Interface mutations in a minibinder designed against a Nudix hydrolase domain

The chosen site on the Nudix hydrolase domain-containing protein of Halalkalibacterium halodurans poses a mixed chemical problem. Acidic loops and clustered arginines lie alongside aromatic and aliphatic side chains, so a binder must cover nonpolar surface while accommodating charges of both signs. All structures and binding effects described here are predicted by computation, and none has been measured.

Target sequence: MRTRIRAAGVAIHNDCILLHRCLDFWVLPGGEVERESSADALVRECSEELGLPARVGRLLWIVENFFDYEGELEQSIEFYYELSFPQHAEIYKQSEIQGYEHEGDEPLLFIWQPLEQLEEITILPECLPSRLKACQHGLPQQIEHIVNNQPE

Starting sequence of the 90-residue minibinder: MKKKLRRISKSEFLKIPGSGKVLKRAEKYVGNTDVEPLYYRELSKYNVFIFKDLKTGKRFLIEDAKFYGLPKINDNLKDVEEYIKKYKEK

Each mutant is compared with the parent sequence, meaning the best design at that point. All mutations are in the binder.

1. Y68A truncates a loop tyrosine that hydrogen-bonds to target E78 and Y80 and lies among R6, F25, V27, N65, F67, L124 and P125. The mutant ranks higher and becomes the parent sequence. Alanine retains contact with target F25 and L124, while the backbones of binder P17 and F67 gain hydrogen bonds to target R4 and N65, respectively. The loop may settle differently without the ring, offsetting the lost contacts in this background.

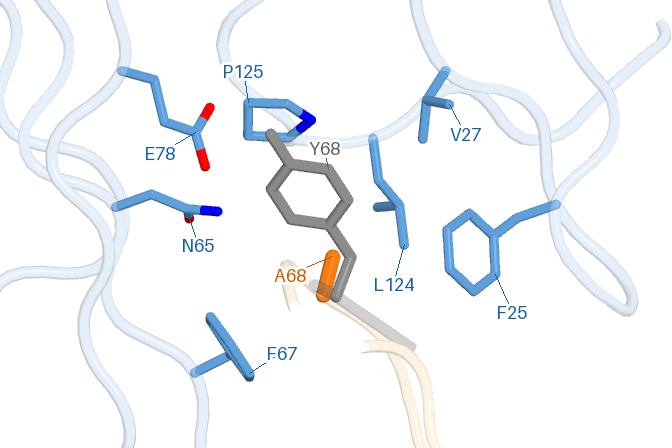
Y68A, with the old side chain in gray, the new one in orange, and target residues including F25, E78 and L124 in blue. Here and below, any dashes link polar atoms that lie close in one sampled model; the text goes by what most predictions agree on, which may be fewer bonds.

2. R25K exchanges a helix 2 arginine, which rests against target Y69, for lysine. The ranking is essentially unchanged, and the parent sequence stays. Lysine also meets Y69, suggesting that these long cationic side chains serve similarly here.

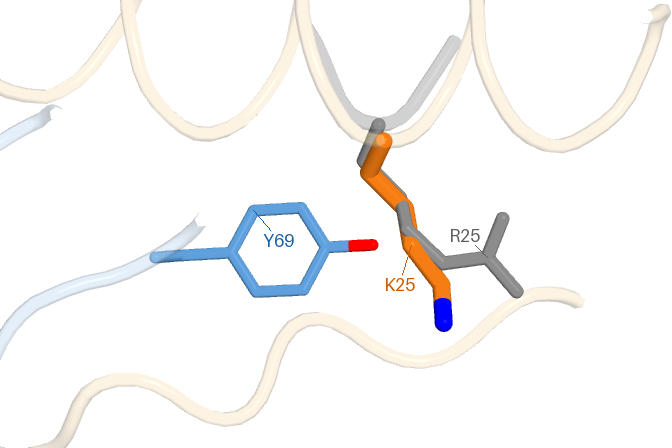
R25K beside target Y69.

3. L43W places tryptophan at a loop position where leucine contacts target E101. This mutant underperforms in silico and is set aside. The indole meets target L108 instead, and binder P71 loses contact with target Y69. The larger ring may fit poorly beside the acidic loop.

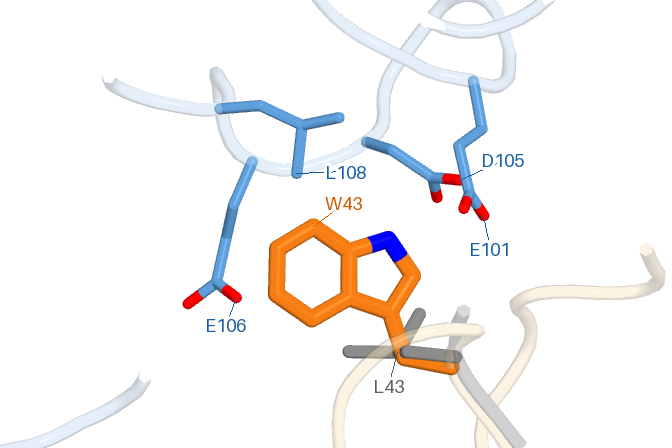
L43W with target E101, D105, E106 and L108.

4. L70P replaces a loop leucine that only grazes target D68 and Y69. It outperforms the parent sequence in silico and is carried forward. Proline sits against target F25 and Y69, binder K21 gains a salt bridge to target E74, and binder R25 shifts from target Y69 to E70. Proline plausibly holds the loop in a shape suited to the aromatic surface.

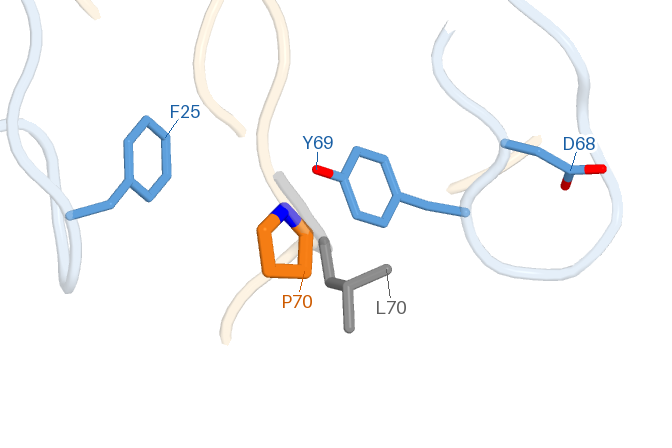
L70P with target F25, D68 and Y69.

5. D53N neutralizes a strand 3 aspartate that has no persistent contact with the target. The result ranks lower, so aspartate stays. Asparagine makes no lasting contact either, but binder K3 loses its backbone hydrogen bond with target E103, among other shifts. The effect is presumably indirect, as local contacts do not explain it.

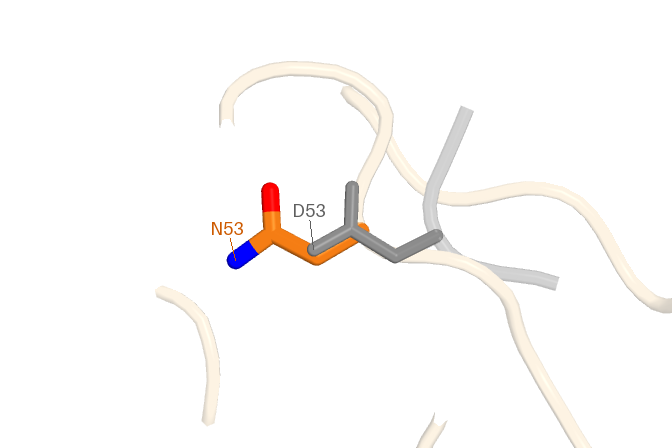
D53N, with no target residue near enough to be drawn.

6. S44N enlarges a loop serine that hydrogen-bonds to target E101 through both side chain and backbone. In silico the mutant underperforms, and it is dropped. Asparagine keeps the backbone bond and reaches target E49 with a hydrogen bond, but binder K45 loses its salt bridge to target E45. The backbone bond between binder K3 and target E103 also disappears. The amide may disturb the placement of the neighboring lysine.

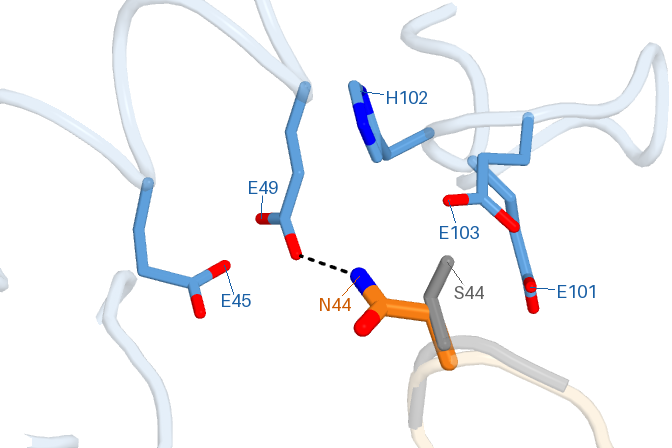
S44N with target E45, E49, E101 and E103.

7. K3R alters a loop lysine that forms a salt bridge and a backbone-to-backbone hydrogen bond with target E103. The mutant ranks far lower and is not retained. Arginine still touches E103 but pairs its charge with target E101, and the backbone bond is lost, as is the hydrogen bond from binder Y87 to target D105. Because the charge is conserved, side-chain geometry is the likely cause.

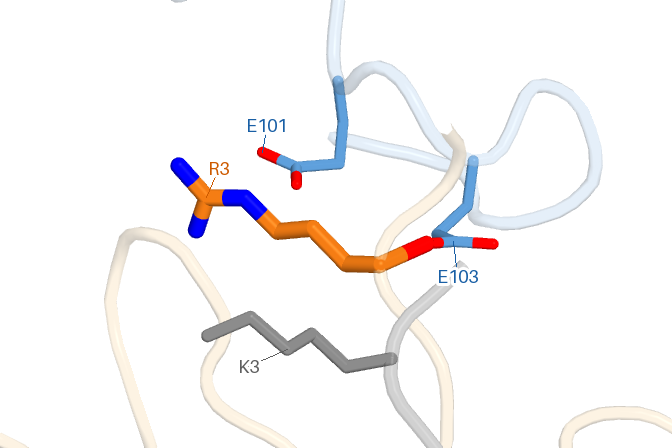
K3R with target E101 and E103.

8. R25A shortens the helix 2 arginine, which now forms a salt bridge with target E70. The mutation lifts the design to a higher rank and joins the parent sequence. Alanine lies against target Y69, while binder K24, K28 and A65 gain contacts with target Y69, E70 and L23, respectively. A small, helix-favoring residue may allow closer packing that outweighs the lost salt bridge.

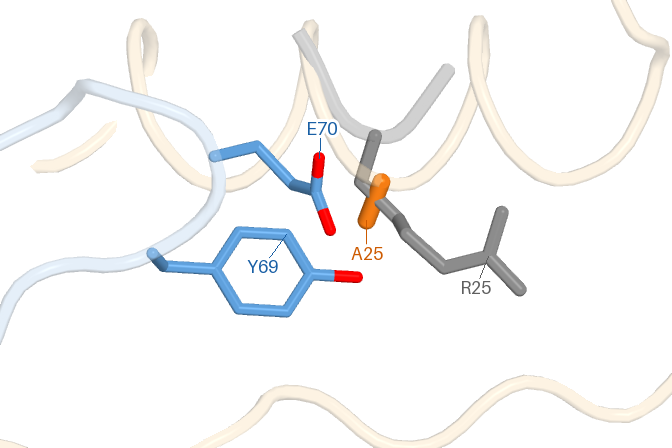
R25A with target Y69 and E70.

9. A68Y restores tyrosine where alanine now touches target F67. The two designs rank about equally, and alanine remains. Tyrosine hydrogen-bonds to target R6, E78 and Y80 and contacts F25, V27 and L124, which binder F67 gives up. The adjacent binder rings appear to compete for one nonpolar patch, which could explain why tyrosine brings no net gain in either background.

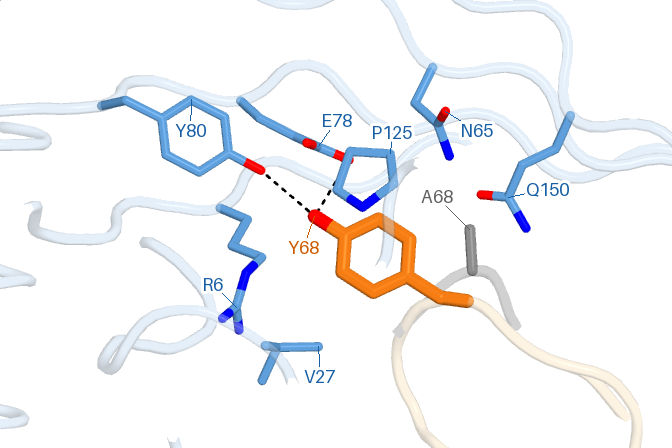
A68Y with target R6, V27, N65, E78 and Y80.

10. K2Q removes the charge from a loop lysine that hydrogen-bonds to target Y100 and touches G104. The mutant ranks level with the parent sequence and is not adopted. Glutamine merely brushes target E103, so those lysine contacts seem to contribute little.

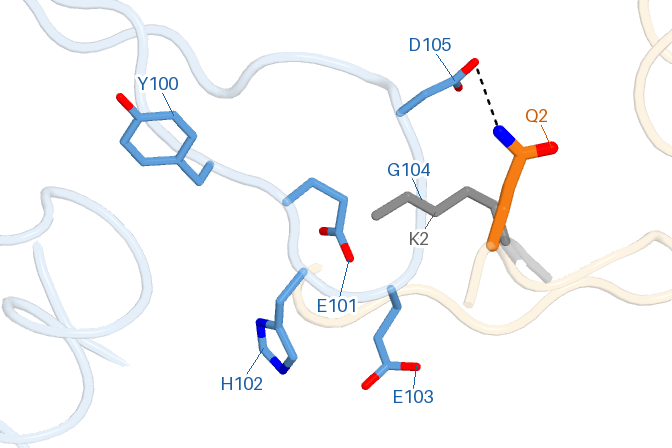
K2Q beside target residues Y100 through D105.

11. Y46K substitutes lysine for a strand 3 tyrosine lying against target L23. This design outperforms in silico and becomes the parent sequence. Lysine makes only glancing contact with L23, and binder K2 gains contact with target D105. Added positive charge may suit the nearby acidic loop, although no new salt bridge accounts for the result.

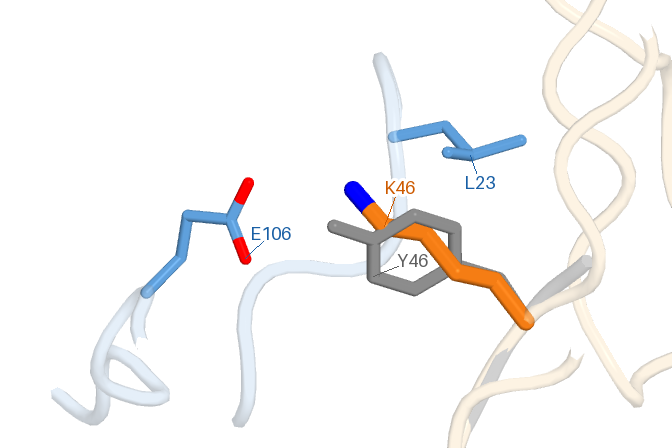
Y46K with target L23 and E106.

12. F67E introduces a carboxylate where the binder's loop phenylalanine contacts target R6, F25, V27 and L124. Little changes in the ranking, and phenylalanine is kept. Glutamate forms a salt bridge with target R6 and touches C22, F25 and V27, while binder D64 pairs with target R2. These ionic interactions may compensate for the missing ring.

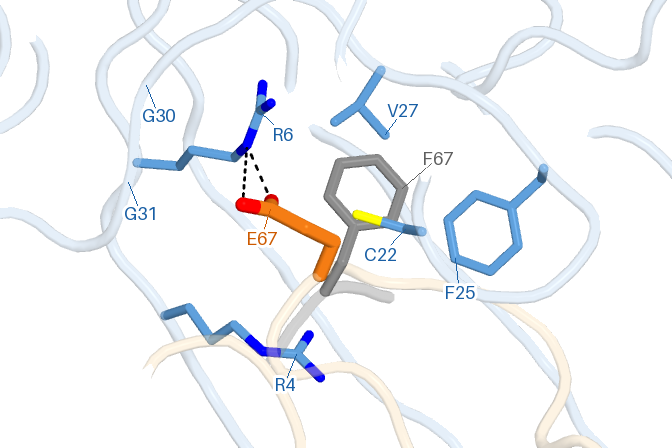
F67E with target R6, C22, F25 and V27.

13. K24R replaces a helix 2 lysine that runs along target Y69, E70 and E72. The mutant ties approximately with the parent sequence, which stands. Arginine preserves these contacts and adds a salt bridge to E72, perhaps worth little because water competes for both charges.

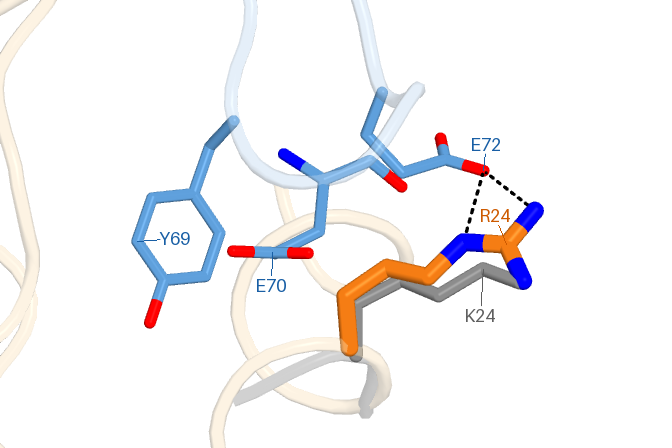
K24R with target Y69, E70 and E72.

14. A25E puts glutamate in place of the helix 2 alanine facing target Y69. It ranks lower, and alanine is retained. Glutamate hydrogen-bonds to Y69, but binder K28 loses contact with target E70, and binder K3 loses its backbone bond to target E103. Renewed bulk and a negative charge near E70 probably both count against it.

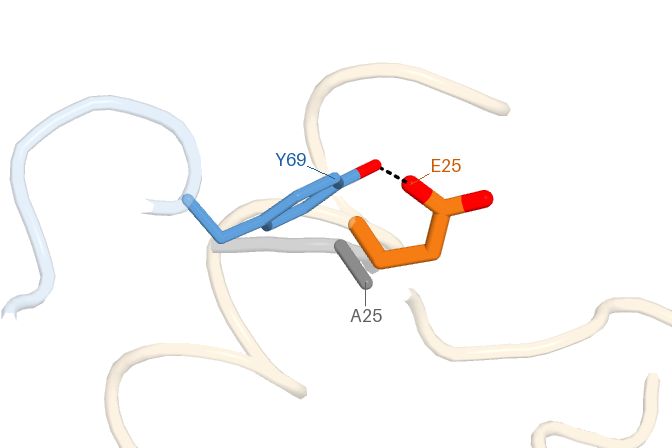
A25E beside target Y69.

15. P17E changes a loop proline that touches target R2. The ranking holds roughly steady, leaving the parent sequence in place. Glutamate keeps the contact and forms a salt bridge with R2, a gain possibly offset by greater loop flexibility.

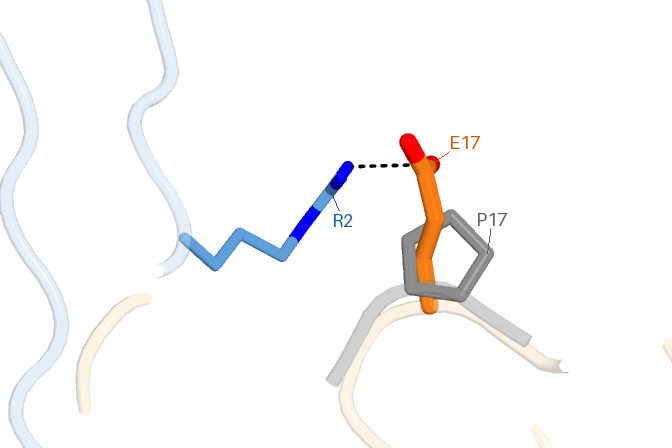
P17E beside target R2.

The best design overall carries R25A, Y46K, Y68A and L70P. It ranks far higher than the starting design, and its interface is predicted with confidence.

Final sequence: MKKKLRRISKSEFLKIPGSGKVLKAAEKYVGNTDVEPLYYRELSKKNVFIFKDLKTGKRFLIEDAKFAGPPKINDNLKDVEEYIKKYKEK

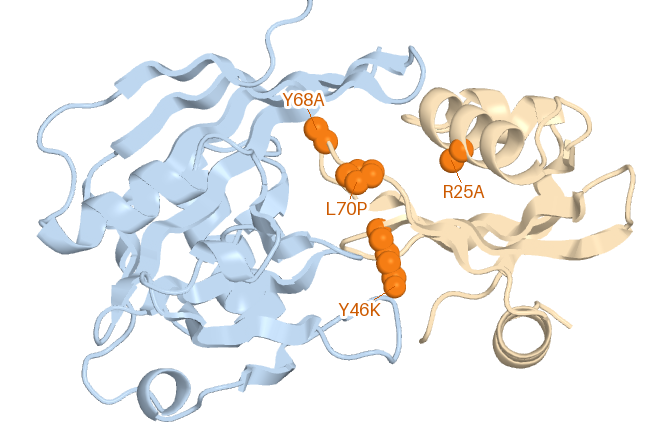
The final complex, with the target in pale blue, the binder in pale orange, and side chains that differ from the start as orange spheres.

The predictions favor a binder that meets this target's carboxylates with well-placed lysines and hydrogen-bond donors. Binder K3 pairs with target E103, S44 with target E101, K45 with target E45 and E49, and K86 and Y87 with target D105. Lysine is strongly preferred to arginine at binder position 3, while serine is preferred to asparagine at 44 and lysine to tyrosine at 46. On helix 2, the models favor alanine at 25 against target Y69, flanked by K21 and K28, which reach target E74 and E70.

At the nonpolar patch around target F25, the favored binder loop has proline at 70, needs only alanine at 68, and accepts phenylalanine or glutamate at 67. The predictions argue against tryptophan at binder position 43, long charged residues at 25 and asparagine at 53, and they give no clear reward for extra salt bridges at 17 or 24.